# Designing a nanobody against a DUF2750 domain-containing protein

The target is a DUF2750 domain-containing protein from Bacteroidota: MNQQKINNVFGLDSKERYGYLLRKVADFETIYLISDDEDKYVMIGSNDLSVIPVWPEKEFAELFLTDDWKNYKVVEYDIHDFMEWLTDLEKENVELAGFPNSDFNTIHVSAVDMKNHLLFELSQYE

The starting nanobody, numbered sequentially along its chain: QVQLVESGGGLVQAGGSLRLSCAASGRTDSLVAMGWFRRAPGKEREFVATIFLSSGYTFYTDSVKGRFTISRDHAKNTVSLQMNSLRPEDTAVYYCAAAESYGRPTSEKAYDYWGQGTRVTVSA

Folding the sequences together gives this model.
Amino acid sequence: MNQQKINNVFGLDSKERYGYLLRKVADFETIYLISDDEDKYVMIGSNDLSVIPVWPEKEFAELFLTDDWKNYKVVEYDIHDFMEWLTDLEKENVELAGFPNSDFNTIHVSAVDMKNHLLFELSQYE
Amino acid sequence: QVQLVESGGGLVQAGGSLRLSCAASGRTDSLVAMGWFRRAPGKEREFVATIFLSSGYTFYTDSVKGRFTISRDHAKNTVSLQMNSLRPEDTAVYYCAAAESYGRPTSEKAYDYWGQGTRVTVSA
Repeated sequence: MNQQKINNVFGLDSKERYGYLLRKVADFETIYLISDDEDKYVMIGSNDLSVIPVWPEKEFAELFLTDDWKNYKVVEYDIHDFMEWLTDLEKENVELAGFPNSDFNTIHVSAVDMKNHLLFELSQYE
Repeated sequence: QVQLVESGGGLVQAGGSLRLSCAASGRTDSLVAMGWFRRAPGKEREFVATIFLSSGYTFYTDSVKGRFTISRDHAKNTVSLQMNSLRPEDTAVYYCAAAESYGRPTSEKAYDYWGQGTRVTVSA
């Protein structure tokens, strides 16, 4: 992935990046997230809301391995396994941040809504 | 705050079956996943299987797929590992593990609580 693509995609607003996420994840059937130095999946958010950030491509997630996260790892997840996991996340009231930019501007989406959005996108390739 | 107690280990002939159980007690409502690891003589502990407790979705290491089944029993705080078509290389101490937060199922670091282990010996 070249720097011009990175700049163009991060220049999209949060809703556009979420649409990009859904299309790429449905096309390549993988999604990316970050694990900490205890192999726990990274969560962000407030006292009342746990949010897992996800990215469409490894190279976008890798840009976040700086500062406090410099020793963390990007984790690839098969889309079908991820969608099963979304069922657990919904029950645990954990939401997703769909493709944050470097300032962590992002759309927050419920696990059930993201699952439905991914199912719709996947139906376009059947 | 969570204690895990394994049972069901023993001696079995190759080709036989064995069922392990793990009972969790304490503050178990915070658990999101439970699984099994094993340590064969002279080897490092390795991942066997994990189940996500809300959905029932399961993960297995390749060498046990189709032979082992992890399941959550009727009691919400108990998971079982049904081991069929056992081989001598399945000989190990089997450990129950549990997690309060989601993490990589194959990584020991992602699990917060561990049992003492139960020995499984598979004779040729």

Every structure and every effect on binding described here comes from computation, not from experiment.

## CDR3 and CDR2 against the target's loop and helix

Would the Y102S, S107R mutant be a stronger or a weaker candidate than the starting design, our first reference? Far weaker, by prediction. In CDR3, binder Y102 lies against target Y41, W85, L89 and E92, hydrogen-bonds to target D88 and pairs its backbone with that of Y41. Binder S107 hydrogen-bonds to target D39. The mutant cannot be placed reliably, so its contacts are unknown. Losing the ring probably empties a hydrophobic patch, and arginine may crowd the target loop.

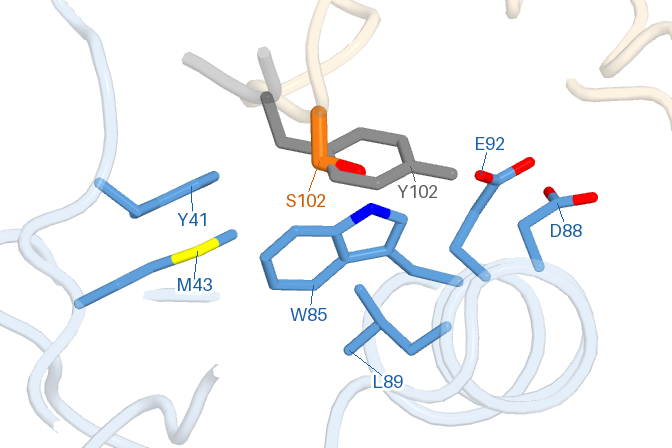
Y102S is shown with the old side chain in gray, the new one in orange, and target residues including Y41, W85 and D88 in blue. These views use one predicted model apiece and draw its polar contacts as dashes; some don't hold up in repeat predictions, and the text doesn't count them.

Does Y102F with A110F improve predicted binding, or is it a liability? It is a severe liability. Y102F keeps the ring and removes only the hydroxyl. A110F adds considerable bulk where the binder's alanine touches target D39 and makes a backbone hydrogen bond to target K40. Crowding there is plausible, but no dependable complex emerges, and this pair alone cannot separate the replacements.

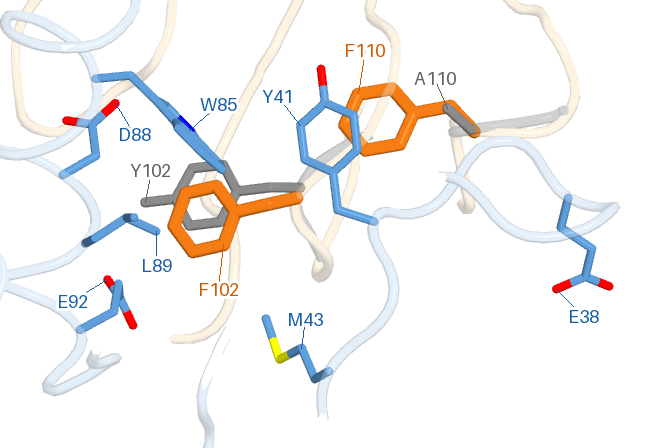
Y102F and A110F are shown with target E38, Y41, W85 and D88.

Suppose the budget covers only mutants expected to bind better. Does S55K with K109Y qualify? It does not; predicted binding drops sharply. In CDR2, binder S55 sits against T87 of the target helix and hydrogen-bonds to its neighbor D88, while binder K109 touches target E38. The mutant's placement is uncertain. Lysine may be too long for position 55 despite the nearby acid, and tyrosine removes a positive charge beside an acidic loop.

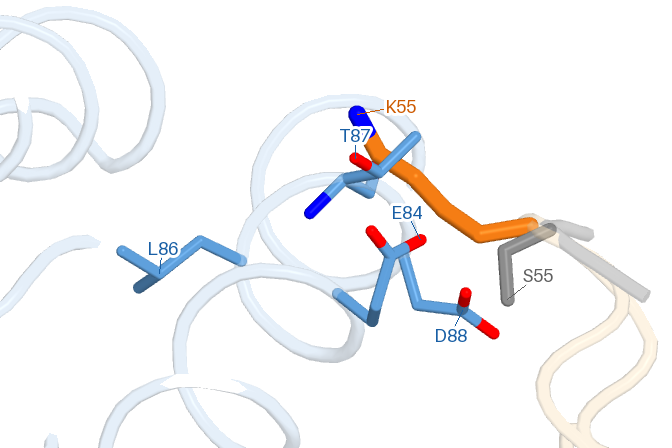
S55K is overlaid on the reference pose near target E84, T87 and D88.

Is the computed effect of F52H with S55W on affinity positive, negative or null? Strongly negative. Binder F52 rests on target W85 and D88, and histidine offers a smaller, more polar ring. Tryptophan puts the largest side chain where binder S55 approaches the helix closely. Either could disrupt the fit, though the model gives no trustworthy new contacts to check.

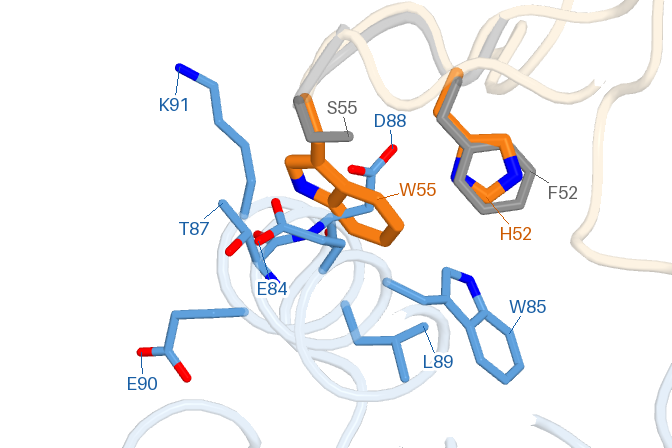
S55W and F52H are overlaid on the reference pose beside target W85, T87, D88 and K91.

What is the net effect of making R104Y and S107R in the reference? A large predicted loss in binding. Binder R104 forms a salt bridge and a backbone hydrogen bond with target D39, and leans on target Y41 and V75. Tyrosine cannot keep the salt bridge. The mutant finds no convincing pose, which suggests that an arginine at binder position 107 cannot stand in for the one removed.

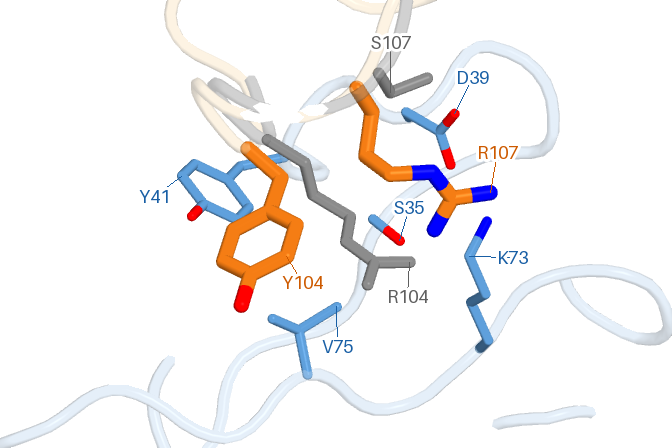
R104Y and S107R are shown with target D39, Y41, K73 and V75.

The F52I, S107R mutant and the reference are expected to bind about equally: true or false? False; the mutant is predicted to be far worse, with no settled binding mode. Isoleucine removes the aromatic face that meets target W85. Arginine replaces a compact partner of target D39 and may bring positive charge near target K73. Every mutant carrying S107R has fared badly, but always with another suspect replacement.

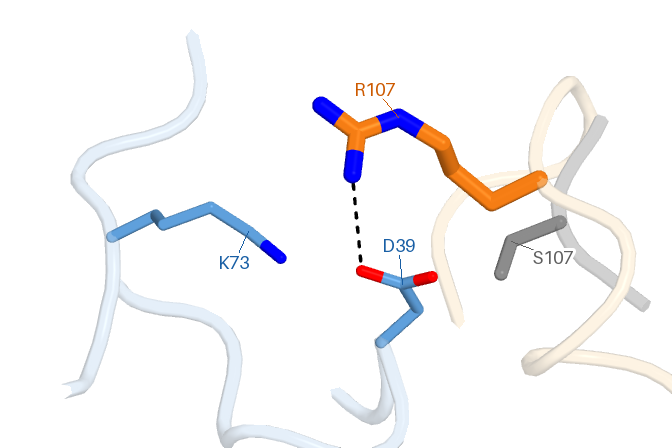
S107R is shown beside target D39 and K73.

## Around target D39, K40 and Y41

Would F52R with G103E make a stronger or a weaker candidate? Much weaker, the prediction suggests. Arginine might seem suited to target D88, but it sacrifices the binder's ring against target W85. Binder G103 only grazes target D39, K40 and Y41, and glutamate there could be repelled by the loop's acidic residues. Without a reliable mutant structure, both explanations are inferences.

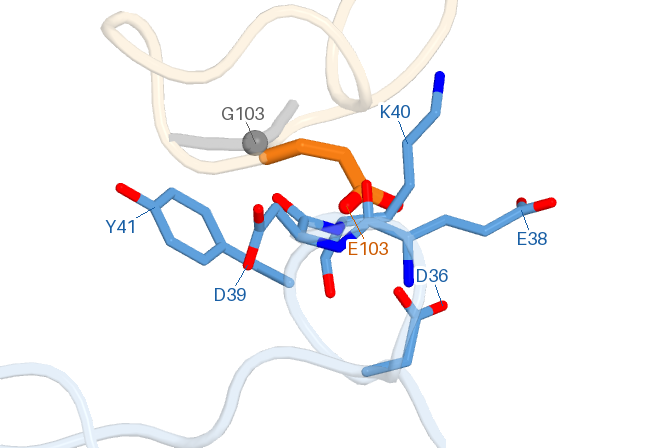
G103E is overlaid on the reference pose near target D36, E38, D39, K40 and Y41.

Does R104S with D112T help modelled binding, or is it a liability? It is a liability, though a less drastic one than the preceding mutants. The reference has salt bridges from binder R104 to target D39 and from binder D112 to target K40. The new contacts are unresolved, but neutral serine and threonine can form neither bridge, which probably explains the loss.

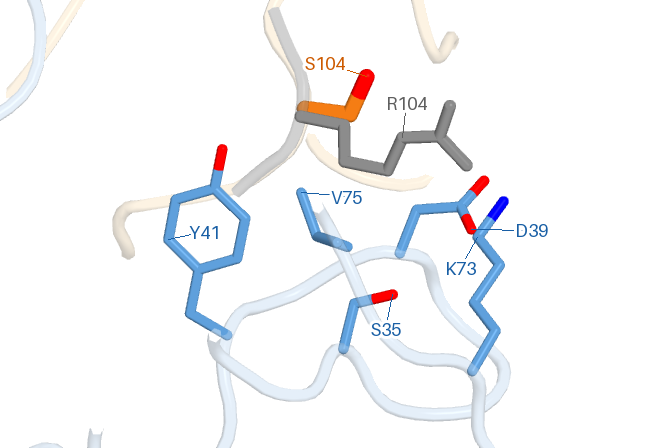
R104S is shown with target S35, D39, Y41 and V75.

If only predicted improvements are worth making, does S101I with G103N qualify? No; computed binding falls steeply. Binder S101 hydrogen-bonds to target K40, and isoleucine has no hydroxyl to offer. Asparagine adds a polar group where binder G103 skims the same loop, perhaps without finding a partner. The mutant cannot be positioned with confidence, so the blame remains unassigned.

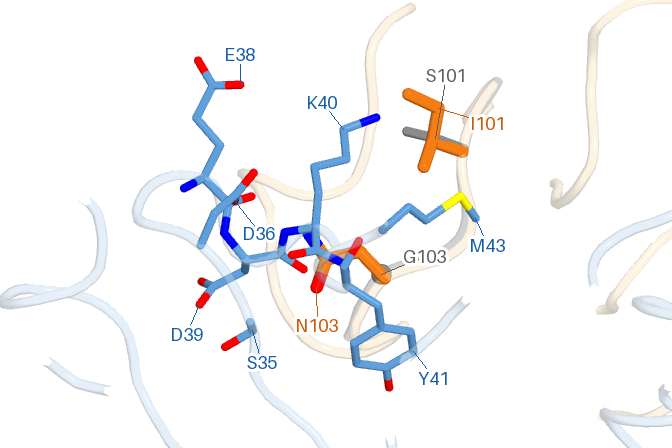
G103N and S101I are overlaid on the reference pose near target D39, K40, Y41 and M43.

## The helix face around target D88

Is the effect of S54R with Y102M on predicted affinity positive, negative or null? Negative, by a wide margin. Binder S54 touches target D88 and K91 and hydrogen-bonds to target E92, so arginine could be crowded or repelled by K91. Methionine keeps binder position 102 hydrophobic but lacks a flat ring to set against target W85 and L89. No clear pose is available to test either idea.

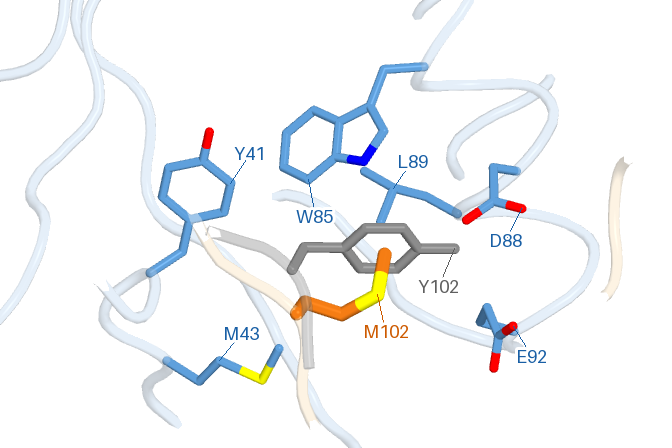
Y102M is shown among target Y41, M43, W85, L89 and E92.

What is the net effect when the reference receives S54R and D112S? A heavy loss in predicted binding, again with no credible complex. Binder Y102 is intact this time, so a steep drop does not require losing that ring. However, D112S removes the salt bridge to target K40 while S54R replaces the small partner of target E92, so S54R is still not isolated.

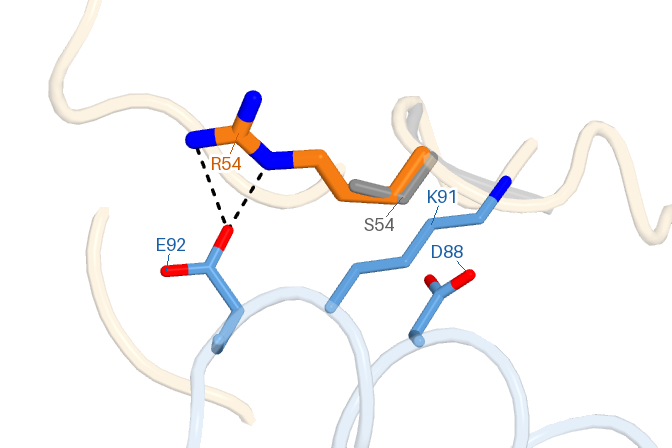
S54R is shown beside target D88, K91 and E92.

The S55I, F59W mutant matches the reference in predicted binding: true or false? False; it fares far worse. Binder F59 only brushes target Y77, and the model is too uncertain to say what tryptophan does there. Isoleucine, like lysine and tryptophan before it, enlarges binder position 55. The pattern suggests little room beside target T87 and D88.

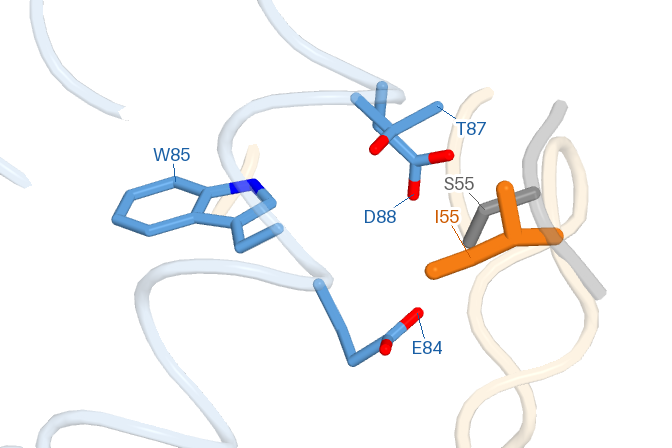
S55I is shown with target E84, W85, T87 and D88.

Would S55G with Y102F be a stronger or a weaker candidate? Stronger, by prediction, and it becomes the reference. Binder G55 keeps the backbone hydrogen bond to target D88, giving up serine's other bond to D88 and its contact with target T87. Binder F102 also loses a hydrogen bond to D88 and its packing on target Y41, but retains the backbone pairing with Y41 and still lies against the helix. Binder S54 gains a backbone bond to D88 and contact with target E92, while binder R104 loses touch with target V75.

Glycine may let CDR2 settle more comfortably, although neither replacement earns sole credit. Since F102 is tolerated here, A110F becomes the likelier cause of the earlier Y102F, A110F loss.

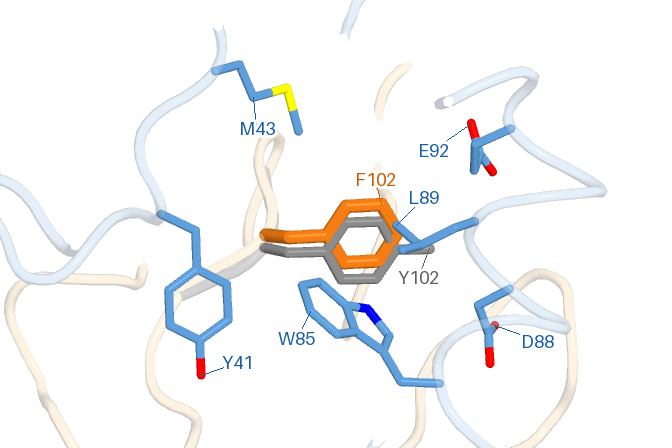
Y102F is shown among target Y41, W85, D88, L89 and E92.

## The aromatic patch and its surroundings

Does adding V32I and G103V improve predicted binding, or is it a liability? It improves it, and both are carried into the reference. In CDR1, binder I32 touches target E92 as valine did. Binder V103 now rests against target K40, which glycine hardly reached. Binder G56 and Y57 gain backbone hydrogen bonds to target D88, and Y57 also meets target W85, while binder S101 loses its hydrogen bond to K40.

Position 103 evidently has room for a side chain. A nonpolar one may suit the lysine's hydrocarbon stem better than glutamate or asparagine, though each comes with a different second replacement.

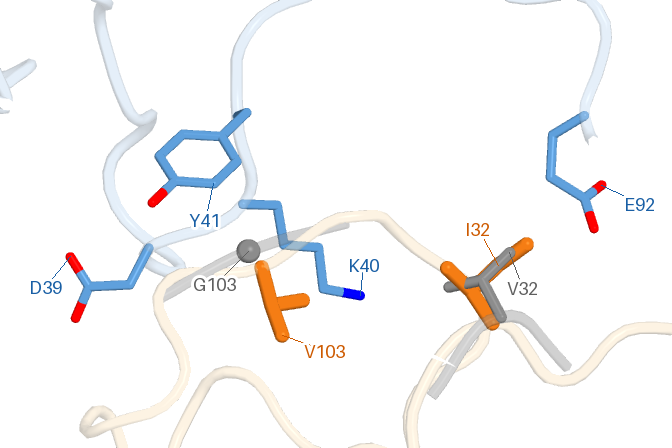
G103V and V32I are shown with target D39, K40, Y41 and E92.

On a budget reserved for expected gains, does G55Q with F102L qualify? It does not; modelled binding goes far down and the pose becomes unreliable. In the reference, binder F102 fits against target M43, W85, D88, L89 and E92, a surface that leucine may cover poorly. Glutamine again puts bulk at binder position 55, whose backbone bonds to target D88.

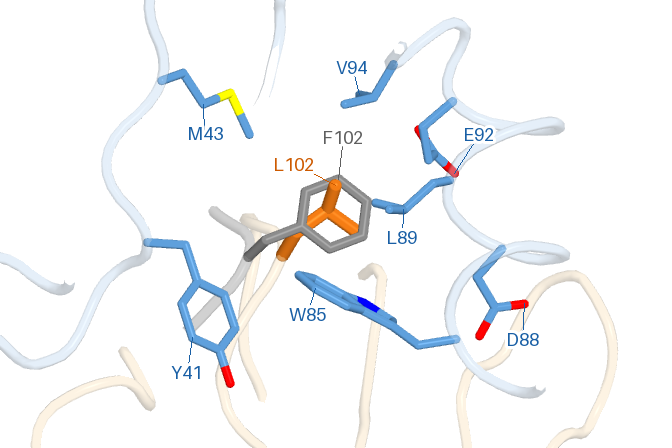
F102L is shown among target Y41, M43, W85, L89 and V94.

Is the predicted effect of Y57F with T106D on affinity positive, negative or null? Positive, and this mutant becomes the reference. Binder F57 keeps tyrosine's contacts with target D81, E84 and W85, along with its backbone hydrogen bond to target D88. Neither threonine nor aspartate at binder position 106 touches the target consistently. The contacts therefore do not explain the gain.

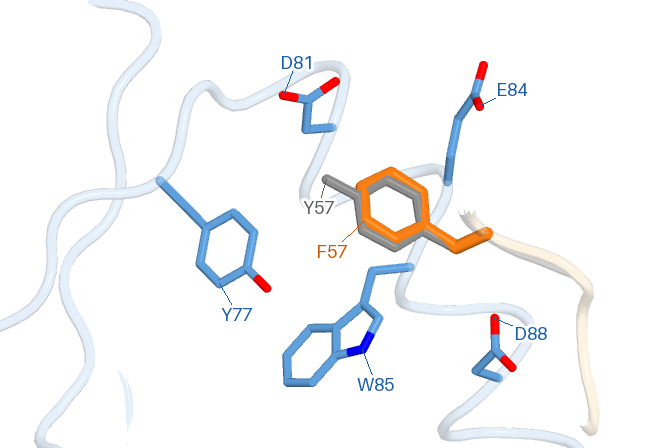
Y57F is shown with target Y77, D81, E84, W85 and D88.

What is the net effect of introducing F102L and R104G? A large loss in computed binding, so the reference stands. Binder R104 lies along target S35, D39, Y41 and V75 and forms the salt bridge to D39. Glycine removes that entire side chain, while leucine removes the ring facing the helix. No firm pose results, plausibly because the hold on both loop and helix is disrupted.

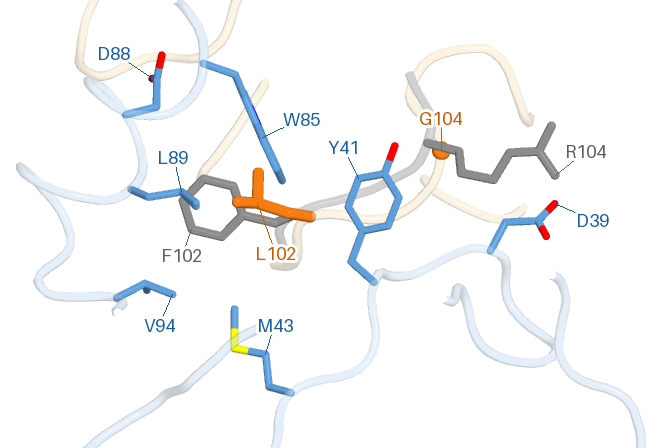
F102L and R104G are overlaid on the reference pose near target D39, Y41, M43, W85 and L89.

## The whole interface

The best design carries V32I, S55G, Y57F, Y102F, G103V and T106D. Its interface is modelled with confidence, and it is predicted to bind far better than the starting nanobody.

Its sequence is: QVQLVESGGGLVQAGGSLRLSCAASGRTDSLIAMGWFRRAPGKEREFVATIFLSGGFTFYTDSVKGRFTISRDHAKNTVSLQMNSLRPEDTAVYYCAAAESFVRPDSEKAYDYWGQGTRVTVSA

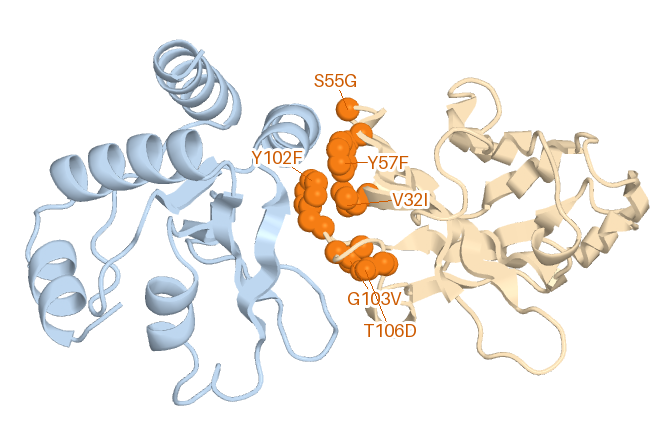
The final complex is shown with the target in pale blue, the binder in pale orange and the side chains that differ from the start as orange spheres.

Along the target helix, the predictions favor aromatic rings at binder positions 52, 57 and 102, gathered around target W85, with phenylalanine sufficient at each. They also favor small residues at binder positions 54 and 55, where the CDR2 backbone hydrogen-bonds to target D88. Binder S54 and I32 meet target E92.

At the target loop, they favor complementary charges, with binder R104 facing target D39 and binder D112 facing target K40. Binder S107 and A110 stay small beside D39, and a compact nonpolar residue at binder position 103 appears to suit K40.

Because the replacements come in pairs, each single-position preference is an inference. With that caution, the predictions favor binders that avoid bulk at 54, 55, 107 and 110, avoid acidic or polar groups at 103, and give up neither the hydrophobic rings at 52 and 102 nor the salt bridges to the target loop.